Design review: a minibinder against a DUF6752 domain-containing protein

The starting design is an 89-residue, three-helix minibinder that lies against the helices of a DUF6752 domain-containing protein from Propionibacteriales.

Target sequence: MLSVMRSAGRLRERLDALQNRDDEQMRRMDKMTKQLDRLAARIEELEEEIQEERALGMRVAQLSDIVQELLIPVADRDEKRLKELLGTYADSL

Starting design: SDIGREISDAFLASFAAYRRQHALLPPGEPRDQLTAAYVARVRELVDAVMRNLPDPDQARQFELILGPIFPEIGRRLRRAAERYARARQ

The predicted pose of the binder on its target:
Amino acid sequence: MLSVMRSAGRLRERLDALQNRDDEQMRRMDKMTKQLDRLAARIEELEEEIQEERALGMRVAQLSDIVQELLIPVADRDEKRLKELLGTYADSL
Amino acid sequence: SDIGREISDAFLASFAAYRRQHALLPPGEPRDQLTAAYVARVRELVDAVMRNLPDPDQARQFELILGPIFPEIGRRLRRAAERYARARQ
Repeated sequence: MLSVMRSAGRLRERLDALQNRDDEQMRRMDKMTKQLDRLAARIEELEEEIQEERALGMRVAQLSDIVQELLIPVADRDEKRLKELLGTYADSL
Repeated sequence: SDIGREISDAFLASFAAYRRQHALLPPGEPRDQLTAAYVARVRELVDAVMRNLPDPDQARQFELILGPIFPEIGRRLRRAAERYARARQ
């Protein structure tokens, strides 16, 4: 009787140790998963910010192209006023 | 004419300078502040040129082409500014 009870006790202790190791690995996996989720969300934010900056840059380039193509060639009607505008515009650079 | 070409060359130089300065700034608010200032100067040029057009129909046609672009740039800059303000909270 006592020998069987000692063997059962040692088996119980081994099973408890295995369960504790599994619980620790589970907690580590949960922390890694949460960190991966935070990183993925940050990557999505950065991608959106990149797309917004690109869209803004494209619109500014489009504005500049339209001004160059449409307005500047037709603006030679009043040379004195246009010289003043040129001076003001160049100084603001 | 010669003055039109001088304005065109100055405008191209201004855009190139804006692009260089933009590339040297950190992304985010410093770049967008530079962009807002550049776009405001372009708006002043456009308004001055359009006030000197002799044909009101031509001025109206140019306003139809340019009119949507300025508000869209403004909306994008305003959204970016709101994002910077939230990040500071």

All structures and binding changes described here are computed predictions, not measurements.

The binder's Phe11, Val42, Val46, Ile69, Phe70 and Ile73 cover a nonpolar strip formed by target Val60, Leu63 and Val67. Binder Tyr38 hydrogen-bonds to target Ser64, and binder Glu72 forms a salt bridge with target Arg59. Each variant mutates the best binder so far, called the parent sequence, and is compared with it.

1. It would seem that L12V, R41K and I69T leave predicted affinity for the target far lower. In the parent sequence, Leu12 rests on target Gln68, Arg41 on target Ser92, and Ile69 on target Gln62 and Leu63. The variant cannot be placed reliably. A smaller, more polar threonine may cover target Leu63 poorly, though the three effects cannot be separated.

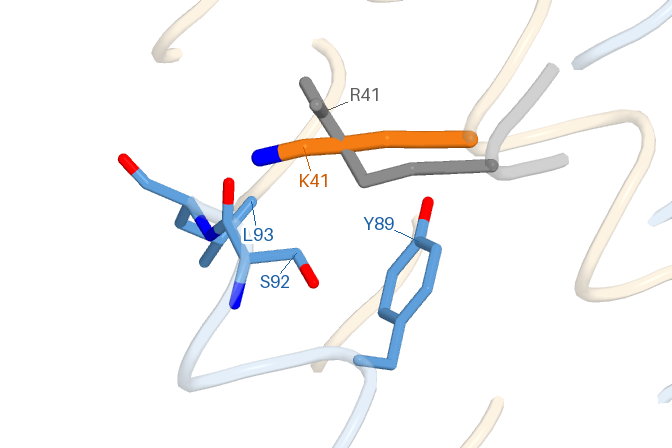
R41K near target Tyr89, Ser92 and Leu93, with the old side chain gray, the new one orange and target residues blue. Here and below, any dashes link polar atoms that lie close in one sampled model; a bond that most other predictions lack is treated as absent in the text.

2. The combination of E6P, F11Y and R41K likely disfavors complex formation, by a large predicted margin. Binder Glu6 originally meets target Leu86, and binder Phe11 meets target Ser64, Val67 and Tyr89, but no dependable complex emerges for the variant. Proline lacks the backbone hydrogen that helical bonding needs, so a disturbed first helix is a plausible cause.

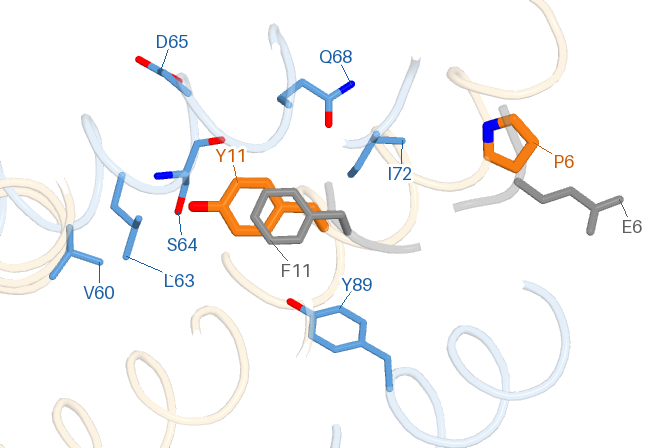
F11Y and E6P, with target residues including Ser64, Gln68 and Tyr89.

3. Binding is examined for the Q58D and F62M variant, and the predicted result is a gain over the parent sequence. In the binder's third helix, Gln58 only grazes target Val74, whereas Asp58 lies against target Leu86 and forms a salt bridge with target Lys83. Binder Met62 keeps the phenylalanine's contact with target Leu70 but not with Val74. Binder Asp55 also pairs with that lysine, while the first helix gives up some contacts. The new charge pairing may explain the gain, although neither mutation is tested alone. Both are carried forward.

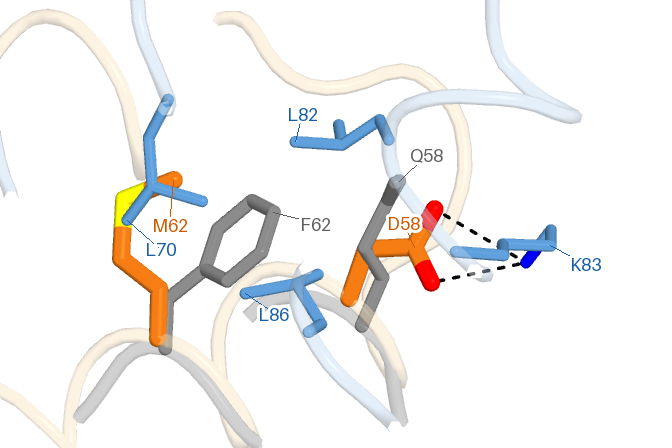
Q58D and F62M beside target Leu70, Leu82, Lys83 and Leu86.

4. Were the binder to take on P27R and Q61I, the expected result would be a large loss of binding. Its loop residue Pro27 has no lasting target contact, and its Gln61 touches target Leu86. The variant's placement is uncertain, and contacts do not explain the loss. Removing proline might loosen the turn between the first two helices.

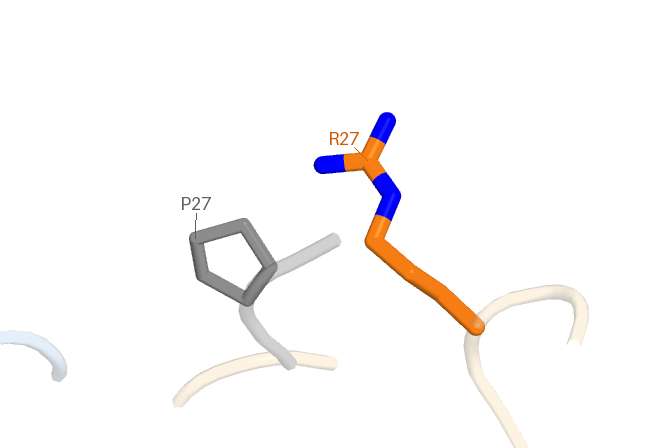
P27R, with no target residue close enough to be drawn.

5. The F11W and Y38T variant, modelled in complex with the target, is seemingly a much weaker binder. Thr38, in the second helix, loses the tyrosine's hydrogen bond to target Ser64 and its contact with target Val60. The binder shifts, and Trp11 meets target Val60, Leu63 and Ser64, where Phe11 spans target Ser64, Val67, Gln68 and Leu71. A bulkier ring and a shortened side chain may together spoil the fit.

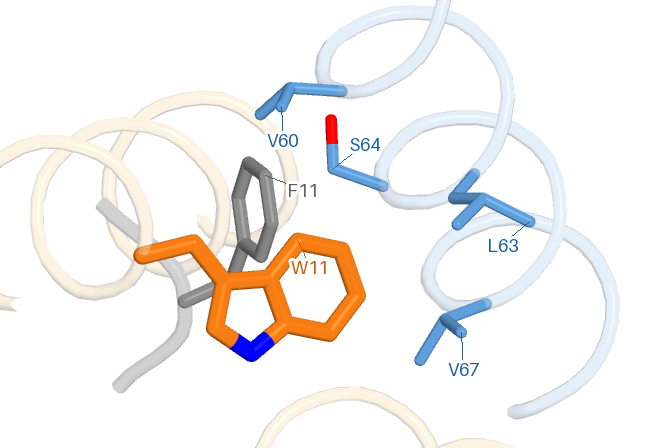
F11W among target Val60, Leu63, Ser64 and Val67.

6. Predicted affinity after G4L, V42R and P54Y stands far below that of the parent sequence. Beforehand, binder Gly4 skims target Val74 and Ala75, binder Val42 sits on target Leu63, and binder Pro54 meets target Glu79. No trustworthy arrangement is found afterward. Forcing a charged arginine against the nonpolar strip is a likely cost, though the other mutations may contribute.

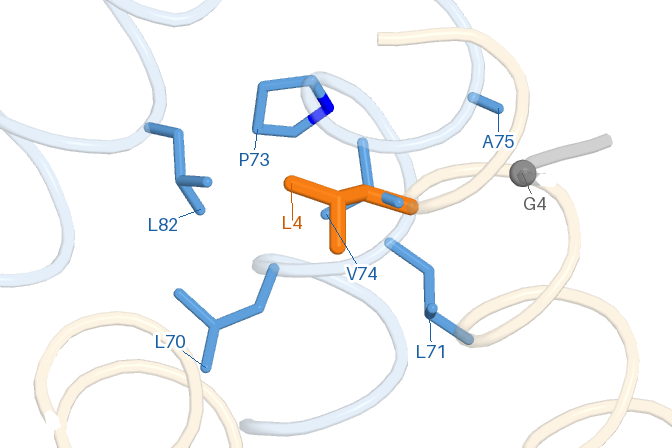
G4L near target Leu71, Val74 and Ala75.

7. It would seem that S8L and Q61A leave computed affinity much lower. Binder Ser8 lies at the edge of target Leu71 and Ala75, but the binder moves and Leu8 only brushes target Gln68. Binder Ala61 no longer reaches target Leu86, and the bridge from binder Asp55 to target Lys83 disappears. Shortening residue 61 may remove support for this end of the interface.

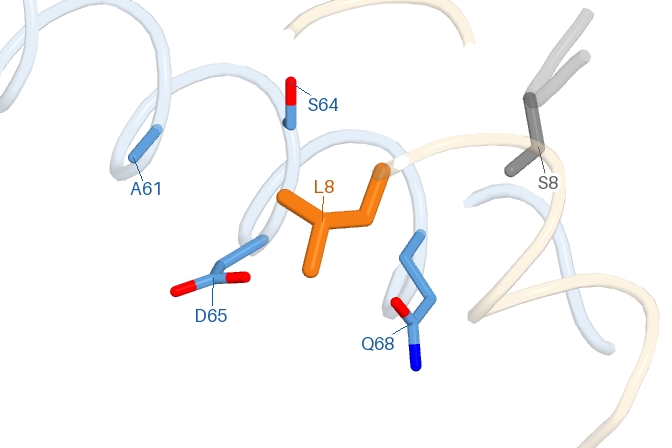
S8L with target Ala61, Ser64, Asp65 and Gln68.

8. Pairing L12M with L53Q likely disfavors complex formation, and the predicted loss is large. In the parent sequence, Leu12 contacts target Gln68, while the loop residue Leu53 lightly touches target Val74 and Leu82. The variant has no reliable position on the target, and these modest contacts do not explain why.

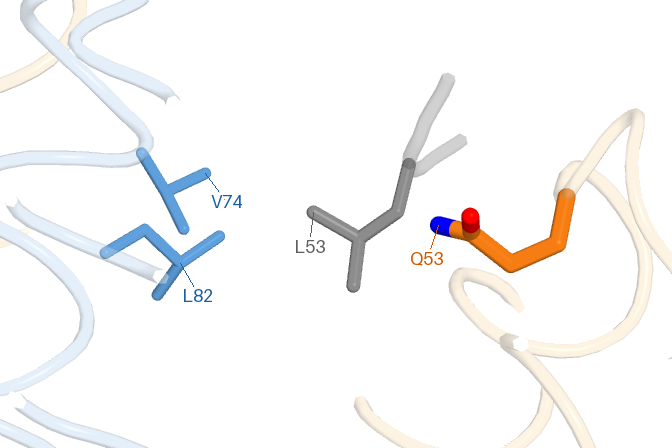
L53Q near target Val74 and Leu82.

9. Binding is examined for S8I with L66Y, and the computed result is a large loss relative to the parent sequence. Binder Ser8 makes only marginal contact, whereas binder Leu66 nestles against target Ile66 and Val67. The variant yields no convincing complex. Tyrosine may be too large and polar for that spot, and isoleucine's branching near the backbone could also fit poorly.

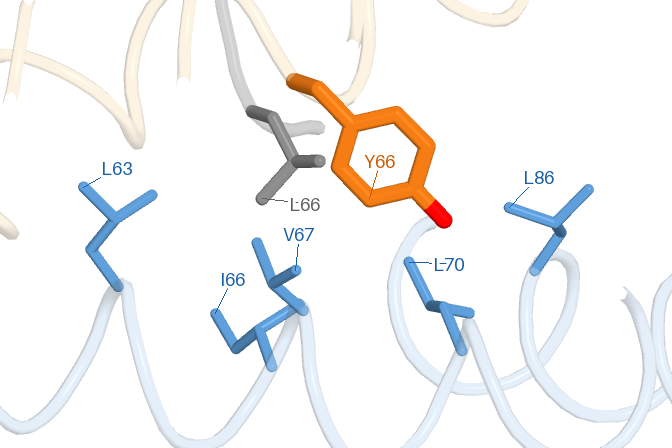
L66Y among target Leu63, Ile66, Val67 and Leu70.

10. Were the binder to take on V39I and E72R, the predicted result would be a severe loss of binding. Its Val39 sits at the fringe of target Val60 and Leu63, and its Glu72 pairs with target Arg59. The variant cannot be positioned with confidence. Reversing the charge probably turns attraction into repulsion, though V39I may share the cost.

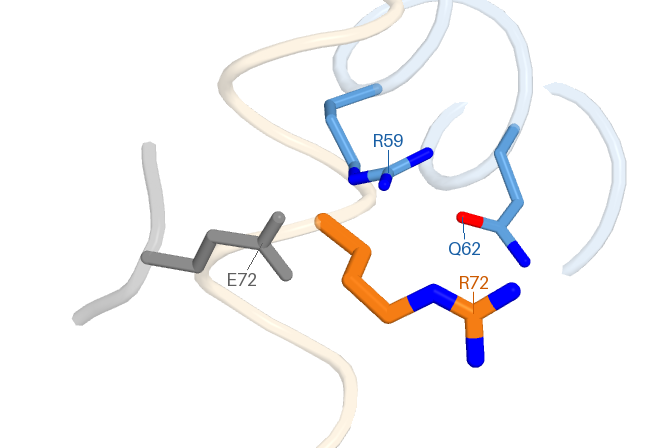
E72R beside target Arg59 and Gln62.

11. The S8L, F15R and A87R variant, modelled with the target, is seemingly a stronger binder. In the first helix, Leu8 settles onto target Leu71 and Ala75, which serine scarcely reaches. Binder Arg15 keeps contact with target Ser64 and adds a salt bridge to target Asp65 and a hydrogen bond to target Gln68. Binder Arg87 pairs with target Glu49, where alanine makes no steady contact, but also approaches the like charge of target Arg42. The arginines appear to suit these acidic patches, although no mutation earns sole credit. S8L also occurs in variant 7, so the accompanying mutations evidently matter. All three are carried forward.

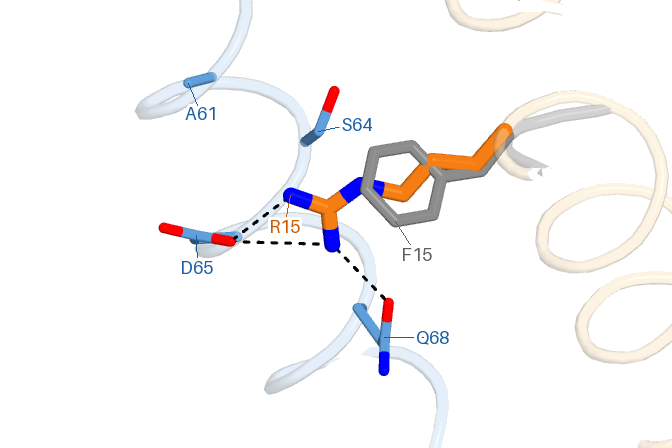
F15R with target Ala61, Ser64, Asp65 and Gln68.

12. Predicted affinity after R31K and Y38F stands about level with that of the parent sequence, which is retained. Binder Lys31 loses the arginine's faint contact with target Glu53. Binder Phe38 still covers target Val60 but cannot hydrogen-bond to target Ser64. Read alongside variant 5, this suggests that the ring matters more than its hydroxyl.

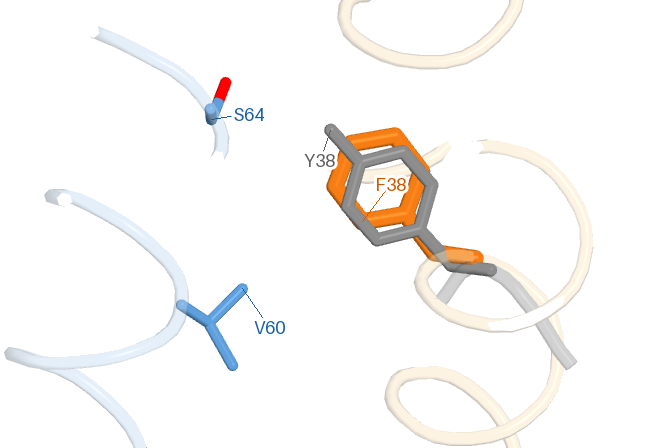
Y38F beside target Val60 and Ser64.

13. It would seem that F11Y and Q61I leave predicted affinity about where it was. Binder Tyr11 keeps the phenylalanine's contacts and adds a hydrogen bond to the backbone of target Ser64. Binder Ile61 holds target Leu86 but lets go of target Ala90. Neither is kept. Their tolerance here points toward E6P and P27R as the liabilities in variants 2 and 4, although the parent sequence has since changed.

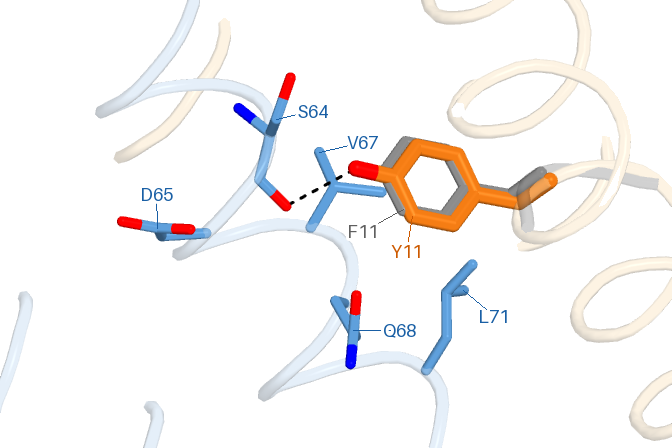
F11Y among target Ser64, Val67, Gln68 and Leu71.

14. Combining F11L with R76Y likely disfavors complex formation, with a steep predicted decline. Binder Leu11 gives up the ring's seat between target Ser64 and Leu71 and merely grazes target Tyr89. In the third helix, Tyr76 loses the arginine's salt bridge with target Glu52 and its contact with target Leu56. Either loss could account for the result.

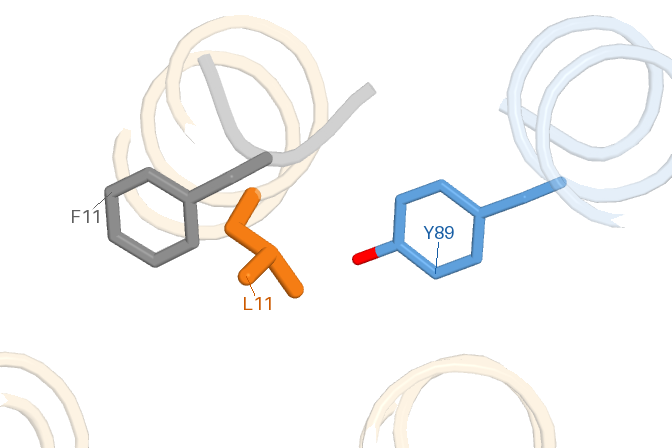
F11L near target Tyr89.

15. Binding is examined for D2E with I69E, and the prediction is a large loss relative to the parent sequence. There, binder Asp2 pairs with target Arg77, and binder Ile69 lies on target Arg59 and Leu63. No reliable complex is obtained for the variant. Since D2E preserves charge, a carboxylate beside target Leu63 is the likelier problem, consistent with the polar replacement in variant 1.

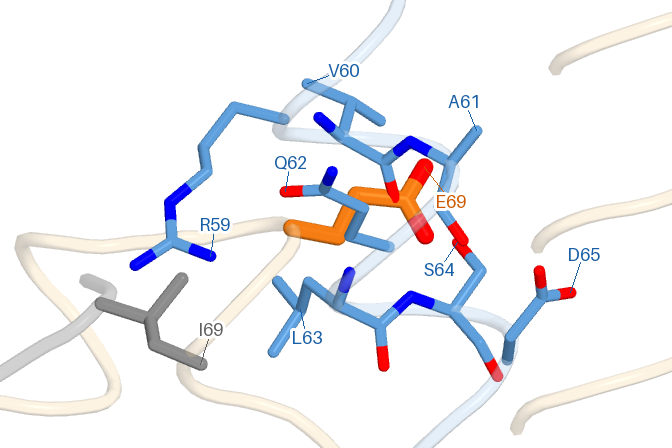
I69E near target Arg59, Gln62 and Leu63.

16. Computed affinity after L53Q and L64M stands roughly level with that of the parent sequence. Binder Gln53 loosens the leucine's contact with target Val74, and binder Met64 does likewise with target Leu93. These positions seem tolerant here, so the loss in variant 8 may reflect L12M or the earlier parent sequence. Neither mutation is kept.

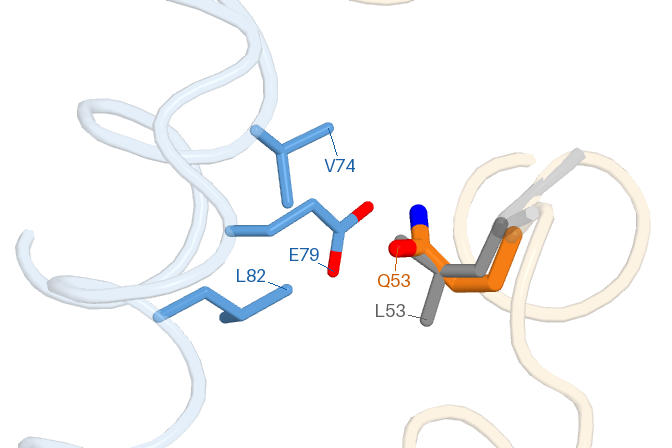
L53Q with target Val74, Glu79 and Leu82.

The best design is variant 11, which carries S8L, F15R, Q58D, F62M and A87R. It is predicted to bind far better than the starting design, and its interface is modelled with confidence.

Final design: SDIGREILDAFLASRAAYRRQHALLPPGEPRDQLTAAYVARVRELVDAVMRNLPDPDDARQMELILGPIFPEIGRRLRRAAERYARRRQ

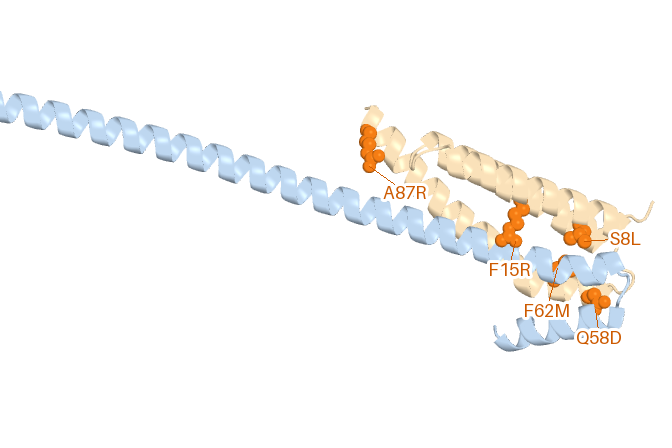
The final complex, with the target pale blue, the binder pale orange and side chains that differ from the start as orange spheres.

The predictions favor a nonpolar core: binder Val42, Val46, Leu66, Ile69, Phe70 and Ile73 over the target strip from Val60 to Val67, extended by binder Leu8 and Val49 at target Leu71. They favor phenylalanine or tyrosine at binder positions 11 and 38. Around that core they favor complementary charges, with binder Asp55 and Asp58 facing target Lys83, binder Glu72 facing target Arg59, and binder Arg15, Arg76 and Arg87 facing target Asp65, Glu52 and Glu49, respectively.

Because the mutations come in groups, what to avoid is inferred. The predictions argue against polar or charged side chains at binder positions 42, 66 and 69, tryptophan or leucine at 11, short side chains at 38 or 61, and broken charge pairs at 72 or 76. They also favor keeping proline out of the binder's first helix and leaving it in the loop at position 27.